Scientist: The target is the toxin ParE1/3/4 from Hyphomicrobiales, possibly just one domain of it: MRHIRWSTAAEADFDEIITFIAAANHVAAEKIEQLIEDRVDRLRDFPNLGRIGKPENTRELLIIGTPYFAVYILDSDPLVLRILHGAQRWPPTDPE

The starting binder is a nanobody: EVQLVESGGGLVQAGGSLRLSCVASGITIKDDFMAWYRQPPGNERDWVATIVGDFKMYADSVKGRFTVSRDNAKNTLYLQMNSLEPEDTATYYCWDLESDIWGQGTLVTVSS

In silico complex, binder last:
């Protein structure tokens, strides 16, 4: 069984999302937190579940029920790089 | 046994309004984590709105025009769509986290 690893940036992204929601509704924040964790945990058994991402060697896992997606790479274990809102640009520099 | 059934779709002129309903059977949707999605013709399903208890989130493209709500007594989720645009043309689906099921969809066509 694979372990899911989280970059410092992904942990910060996740904390920011949950903190923002919790300021409005603590119960909603707990449910969204659990949903994101559960979806990312599926990568243990299905590492190719995310669609191929734009940066080389990345994948994007949509978190159904939310506007968020996880950007990850496949090392020996899946490594989550970011948790982003669908309206955010990724990668940060767009071609024209 | 568990079903979500969307209704309220139809043909409407730009600028008009529609209210979609998603009636749940086989489960009680009180305070459930639920969402509306839409699939424009020839495109993938796009997130529209989420409701978790009283908390609501909306896609930027519909914010200010669409409102998600729930009537626990009728076991029904609603999507009120105002100021409709041709780009809102899609099949609209409801989704429930706990049951992890989708409805069959209801078609909304917005003419100019």
């Amino acid at each position: 069984m694979r372990h899911i690893r989280w970059s410092t940036a992904a942990e910060a992204d996740f904390d920011e999302i949950i903190t923002f929601i919790a300021a409005a509704n603590h119960v909603a924040a707990e449910k969204i937190e659990q949903l994101i964790e559960d979806r990312v945990d599926r990568l243990r058994d299905f590492p190719n579940l995310g669609r191929i991402g734009k940066p080389e060697n990345t994948r994007e896992l949509l978190i159904i029920g939310t506007p968020y997606f996880a950007v990850y790479i496949l090392d020996s274990d899946p490594l989550v790089l970011r948790i982003l809102h669908g309206a955010q640009r990724w990668p940060p520099t767009d071609p024209e | 046994e568990v079903q979500l059934v969307e209704s309220g779709g139809g043909l409407v002129q730009a600028g008009g309004s529609l209210r979609l309903s998603c009636v749940a059977s086989g489960i009680t949707i009180k305070d459930d984590f639920m969402a509306w999605y839409r699939q424009p013709p020839g495109n993938e399903r796009d997130w529209v709105a989420t409701i978790v208890g009283d908390f609501k989130m909306y896609a930027d493209s519909v914010k200010g025009r669409f409102t998600v709500s729930r009537d626990n007594a009728k076991n029904t989720l609603y999507l009120q769509m105002n100021s409709l645009e041709p780009e809102d043309t899609a099949t609209y689906y409801c989704w429930d986290l706990e049951s992890d099921i989708w409805g069959q969809g209801t078609l909304v066509t917005v003419s100019s």

Where do they meet?

Colleague: The target offers a helical surface, including Ile21, Ala24, Ala28, Lys31, Ile32 and Leu35, beside a loop running from Ile63 to Pro67. The nanobody's CDR1 and CDR2 reach the helical surface, while the loop also meets CDR3 and the framework. Numbering is sequential along each chain, with no antibody scheme. All structures and binding effects here are computed and would need confirming by experiment.

Scientist: The first step is Asp100→Glu in the binder's CDR3, where the aspartate has no lasting contact with the target. What happens?

Colleague: It is expected to help, and becomes the baseline. Glu100 forms salt bridges with the target's Arg39 and Arg42, probably because its extra methylene brings the charge within reach. The binder's Ala35 also settles against target Gly65.

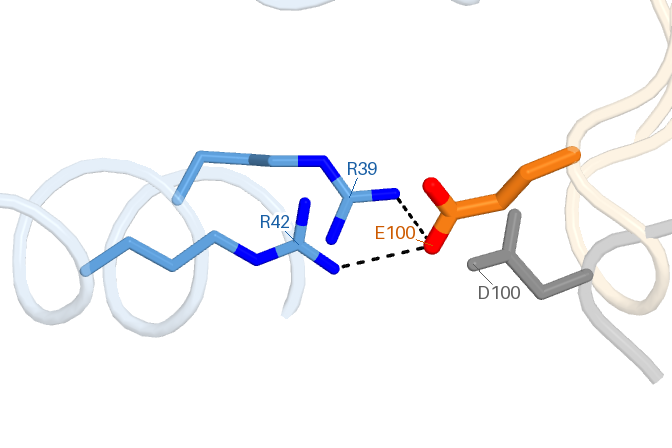
Asp100→Glu near target Arg39 and Arg42, with the old side chain gray, the new one orange and target residues blue. The close-ups each come from a single predicted structure, whose polar contacts are dashed; the discussion ignores those that don't recur across predictions.

Scientist: What about Phe55→Glu in CDR2? The ring lies against the target's Ile21, Ala24, Asn25 and Ala28.

Colleague: That comes out far behind in the prediction, with no reliable binding pose. The patch is mostly nonpolar, so a carboxylate would likely give up water there without finding a compensating charge.

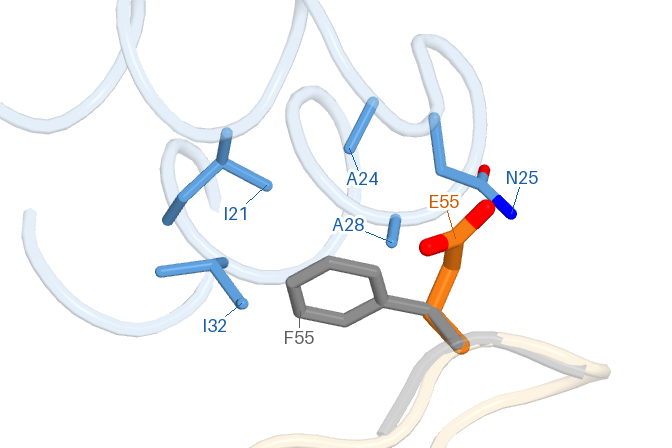
Phe55→Glu overlaid on the baseline pose, near target Ile21, Ala24, Asn25 and Ala28.

Scientist: Next come Phe33→Leu, Trp95→Asp and Glu100→Met together. In CDR1, Phe33 touches target Lys31, Ile32, Leu35 and Gly65. In CDR3, Trp95 covers target Ile64 and Gly65, and Glu100 pairs with the arginines.

Colleague: The combination is expected to hurt badly. The pose shifts, Leu33 keeps the helix contacts but misses Gly65, and neither Asp95 nor Met100 holds on to the target. Binder Glu98 gains a salt bridge to target Lys31, while binder Glu44 loses one to target Arg51. Losing both tryptophan packing and charge pairing is a plausible cause, but the edits can't be separated.

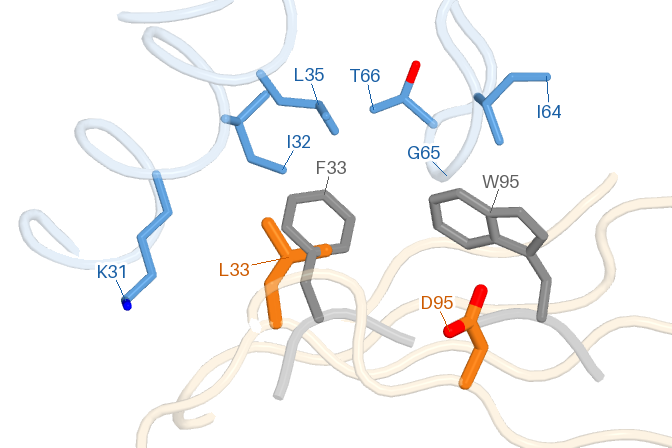
Phe33→Leu and Trp95→Asp, with target Lys31, Ile32, Leu35, Ile64 and Gly65.

Scientist: And Phe33→Trp, Thr50→Arg and Phe55→Tyr? Both phenylalanines touch the helical surface, and Thr50 in CDR2 hydrogen-bonds to the backbone of target Gly65.

Colleague: The prediction puts this far behind, and no convincing pose emerges. All the replacements are larger, so crowding is possible, particularly where arginine replaces a small residue against the target's backbone. No single edit can be blamed.

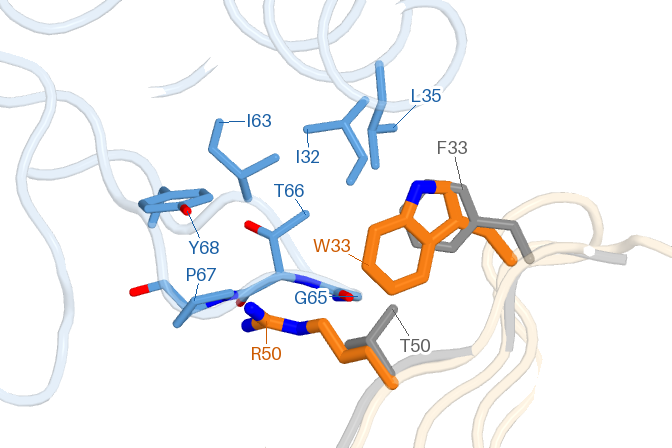
Phe33→Trp and Thr50→Arg overlaid on the baseline pose, near target Ile32, Leu35, Gly65 and Thr66.

Scientist: How does Val52→Gln fare? This CDR2 valine rests against target Ala28 and Lys31.

Colleague: It is expected to hurt. Gln52 touches the same residues, though the binder's Leu97 loses contact with target Leu35. A compact nonpolar group probably suits the alanine and the lysine's hydrocarbon stem better than a flexible amide does.

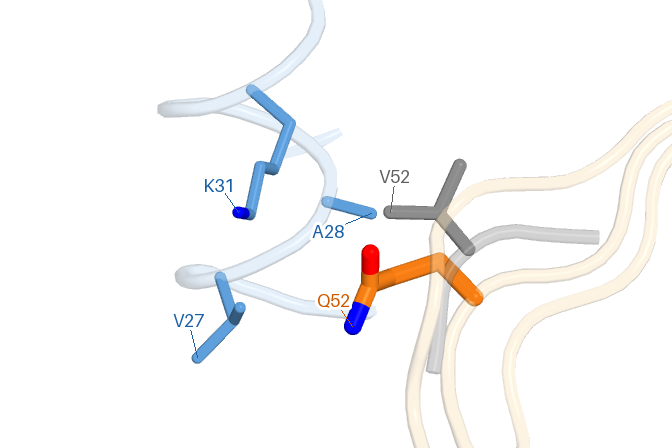
Val52→Gln beside target Val27, Ala28 and Lys31.

Scientist: Then Phe55→Leu, replacing the ring that covers target Ile21, Ala24, Asn25 and Ala28?

Colleague: It falls far behind in the prediction and has no dependable pose. Leucine is nonpolar too, so that property alone seems insufficient in this baseline. Shape may matter, but there are no contacts to check that against.

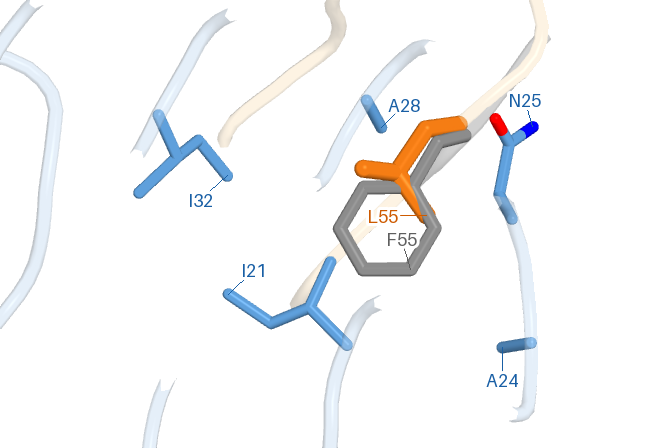
Phe55→Leu overlaid on the baseline pose, near target Ile21, Ala24, Asn25 and Ala28.

Scientist: Consider Thr50→Arg, Met57→Tyr and Trp95→Leu. On the target's loop, Thr50 bonds to Gly65, Met57 of CDR2 touches Pro67, and Trp95 lies over Ile64 and Gly65.

Colleague: A large loss is expected, again without a trustworthy pose. Every edit alters the grip on the same loop. Arg50 has now appeared in two such variants, which makes it suspect, though neither isolates it.

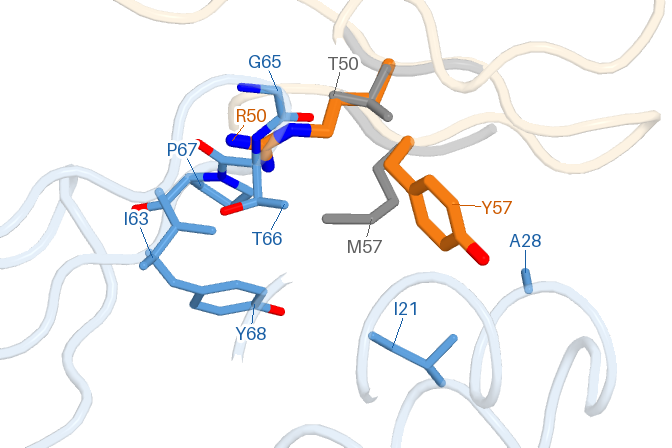
Met57→Tyr and Thr50→Arg overlaid on the baseline pose, near target Gly65, Thr66, Pro67 and Tyr68.

Scientist: What does Thr50→Ser do, given the threonine's hydrogen bond to target Gly65?

Colleague: It comes out behind in the prediction. Serine keeps the bond, but binder Phe33, Ala35 and Leu97 lose their contacts with target Lys31, Gly65 and Leu35, respectively. The threonine's methyl may help seat these particular neighbors.

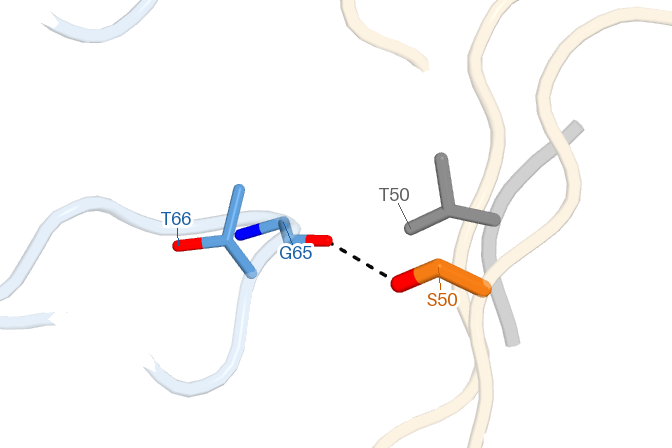
Thr50→Ser beside target Gly65 and Thr66.

Scientist: And Trp95→Val alone, where the tryptophan covers target Ile64 and Gly65?

Colleague: That is expected to hurt a great deal. Val95 makes no lasting contact. Binder Leu97 trades target Leu35 for Ile64 and Gly65, while binder Phe33 and Ala35 lose Gly65. Glycine leaves the backbone exposed, and a broad ring probably covers it as a small side chain cannot. That also fits the variants carrying aspartate or leucine here.

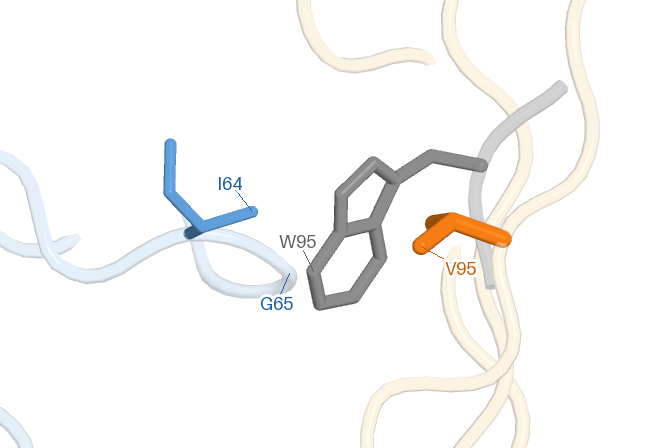
Trp95→Val beside target Ile64 and Gly65.

Scientist: The next step is Lys56→Leu in CDR2. The lysine has no stable contact with the target.

Colleague: It comes out ahead in the prediction and becomes the baseline. Leu56 makes no stable contact either, and binder Leu97 loses target Leu35, so the contacts don't explain the gain. An indirect effect on CDR2's shape is only a guess.

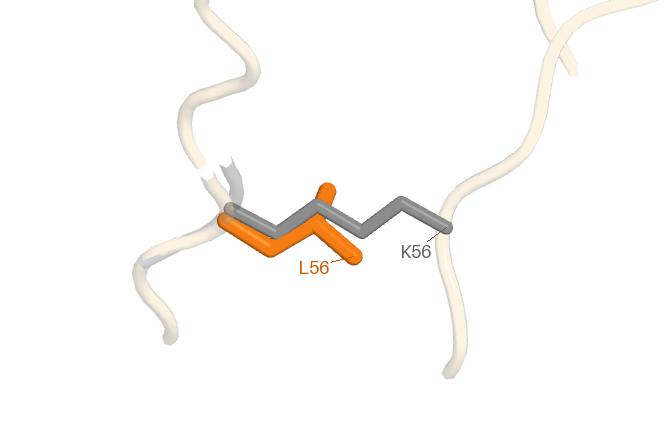
Lys56→Leu, with no target residue close enough to be drawn.

Scientist: Now Phe33→Ile, Phe55→Tyr and Leu97→Ser. Phe33 meets target Lys31, Ile32, Leu35 and Gly65, Phe55 covers the patch around Ala24, and Leu97 in CDR3 only grazes Leu35 and Arg39.

Colleague: Together they are expected to help, and all are carried forward. Ile33 keeps the helix contacts without Gly65, Tyr55 keeps the phenylalanine's partners, and Ser97 stays clear of the target. Binder Met57 also gains target Tyr68. A smaller residue at 33 might let the surfaces settle together, but the credit belongs to the set. Tyr55 can evidently be accommodated, despite its earlier showing alongside Trp33 and Arg50.

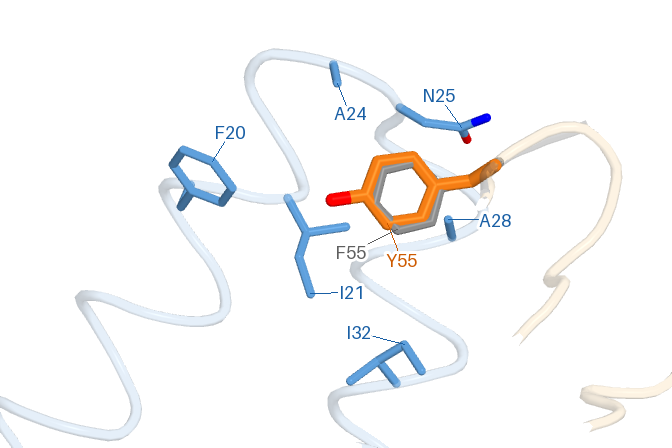
Phe55→Tyr with target Phe20, Ile21, Ala24, Asn25 and Ala28.

Scientist: What of Ile33→Phe, Ser97→Asn and Glu100→Asp? Ile33 touches target Lys31, Ile32 and Leu35, Ser97 has no regular partner, and Glu100 now pairs with Arg42.

Colleague: The prediction places this behind the baseline. Phe33 regains Gly65, but Asn97 only brushes Leu35, and Asp100 scarcely reaches Arg42. A backbone hydrogen bond between binder Asp31 and target Lys31 also disappears. The shorter acid may contribute, consistent with the first step.

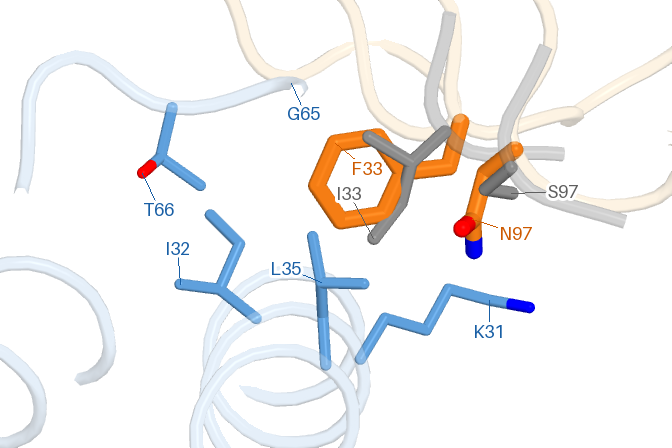
Ile33→Phe and Ser97→Asn, with target Lys31, Ile32, Leu35 and Gly65.

Scientist: How about Tyr55→Val? The tyrosine lies against target Ile21, Ala24, Asn25 and Ala28.

Colleague: Little change is expected, so Tyr55 stays. Valine retains those contacts except Ala24, while binder Met57 loses target Pro67 and Tyr68. A ring therefore seems dispensable in this baseline. Leucine's much poorer result came with different neighbors, so either shape or context could account for the difference.

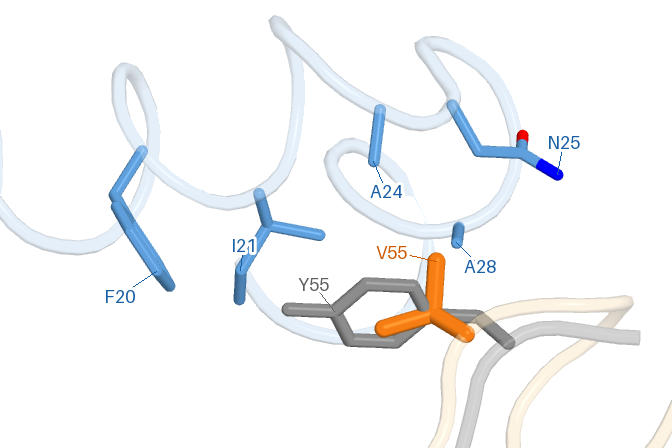
Tyr55→Val with target Phe20, Ile21, Ala24, Asn25 and Ala28.

Scientist: What happens with Thr50→Ser on this baseline, where the threonine still bonds to the backbone of target Gly65?

Colleague: This time it comes out about level in the prediction, and Thr50 is kept. Serine preserves the bond, with no losses nearby. The methyl's value apparently depends on its surroundings, which have changed since the earlier comparison.

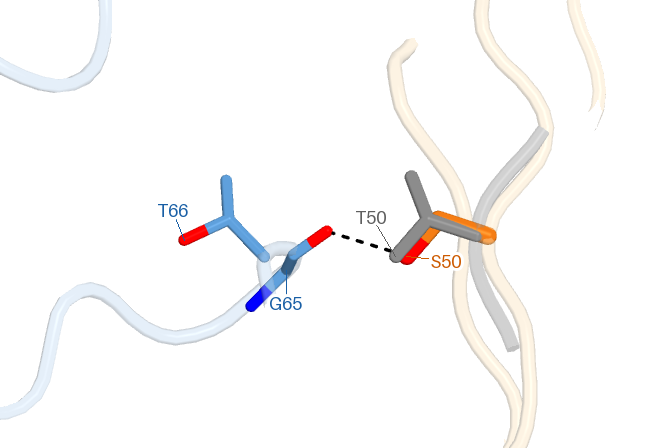
Thr50→Ser in the updated baseline, beside target Gly65 and Thr66.

Scientist: And Asp54→Glu in CDR2? The aspartate hydrogen-bonds to target Asn25.

Colleague: The prediction is essentially unchanged, and Asp54 remains. Glu54 loses the bond and finds no lasting substitute. That suggests the bond contributes little, perhaps because water can satisfy the same groups.

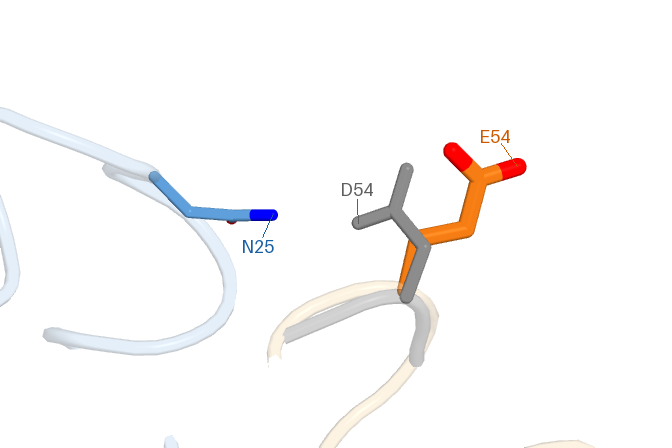
Asp54→Glu near target Asn25.

Scientist: What about Tyr55→Asn, at the position covering target Ile21, Ala24, Asn25 and Ala28?

Colleague: It is expected to hurt severely. Asn55 keeps only Ala28. Valine is similar in size and is tolerated in this same baseline, so the likely problem is a polar amide facing a mostly nonpolar patch.

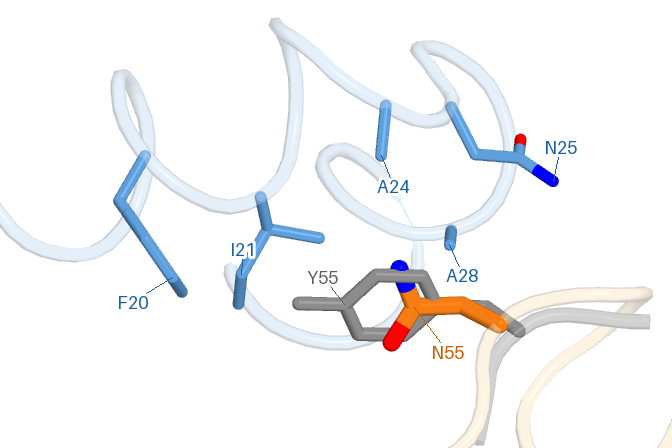
Tyr55→Asn with target Phe20, Ile21, Ala24, Asn25 and Ala28.

Scientist: Take Thr50→Ala, Asp54→Leu and Tyr55→His together. Thr50 bonds to target Gly65, Asp54 bonds to Asn25, and Tyr55 spans the patch from Ile21 to Ala28.

Colleague: They come out far behind in the prediction. Ala50 and Leu54 merely graze their former partners, and His55 retains only Asn25 and Ala28. Binder Trp47 gains a hydrogen bond to the Gly65 backbone, but binder Ile33 loses target Ile32, and Met57 loses Tyr68. The missing hydroxyl at 50 and the more polar ring at 55 are both plausible causes.

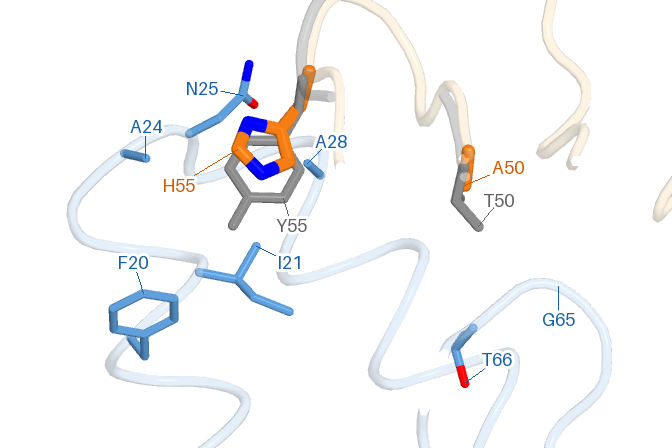
Tyr55→His and Thr50→Ala, with target Ile21, Ala24, Asn25, Ala28 and Gly65.

Scientist: Which design is best overall?

Colleague: The one carrying Phe33→Ile, Phe55→Tyr, Lys56→Leu, Leu97→Ser and Asp100→Glu. It comes out far ahead of the start in the prediction, and its interface is modelled with confidence.

Its sequence is: EVQLVESGGGLVQAGGSLRLSCVASGITIKDDIMAWYRQPPGNERDWVATIVGDYLMYADSVKGRFTVSRDNAKNTLYLQMNSLEPEDTATYYCWDSESEIWGQGTLVTVSS

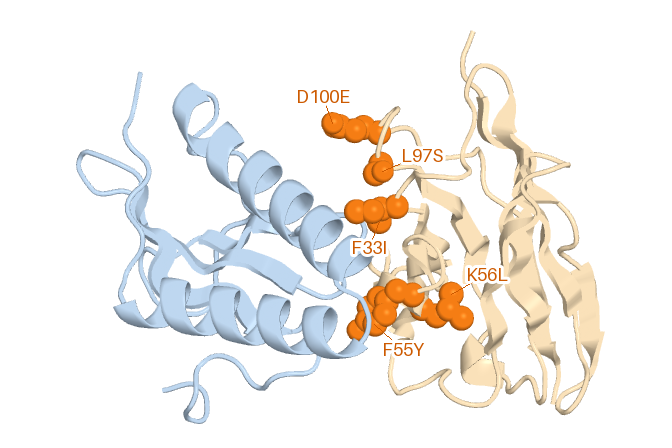
The final complex, with the target pale blue, the binder pale orange and side chains that differ from the start as orange spheres.

Scientist: So what does this target want from a binder?

Colleague: The predictions favor nonpolar cover for the helical surface. Binder Ile33 meets target Lys31, Ile32 and Leu35, compact Val52 meets Ala28, and Tyr55 covers the patch around Ile21, where valine also serves.

On the target's loop, they favor broad Trp95 over Ile64 and Gly65, and a small hydroxyl-bearing residue at 50 for the Gly65 backbone, with threonine the safer choice. The binder's framework residues Tyr37, Trp47 and Trp102 also hold this loop, though none is varied here. Glutamate at 100 reaches target Arg42 better than aspartate, and binder Glu44 pairs with target Arg51. Leu56 is favored for reasons the contacts leave open.

The predictions argue against shrinking Trp95, putting glutamine at 52, or placing a charge or small polar side chain at 55. Leucine at 55 also fares poorly in an earlier baseline, and arginine at 50 is suspect, although it only appears alongside other edits.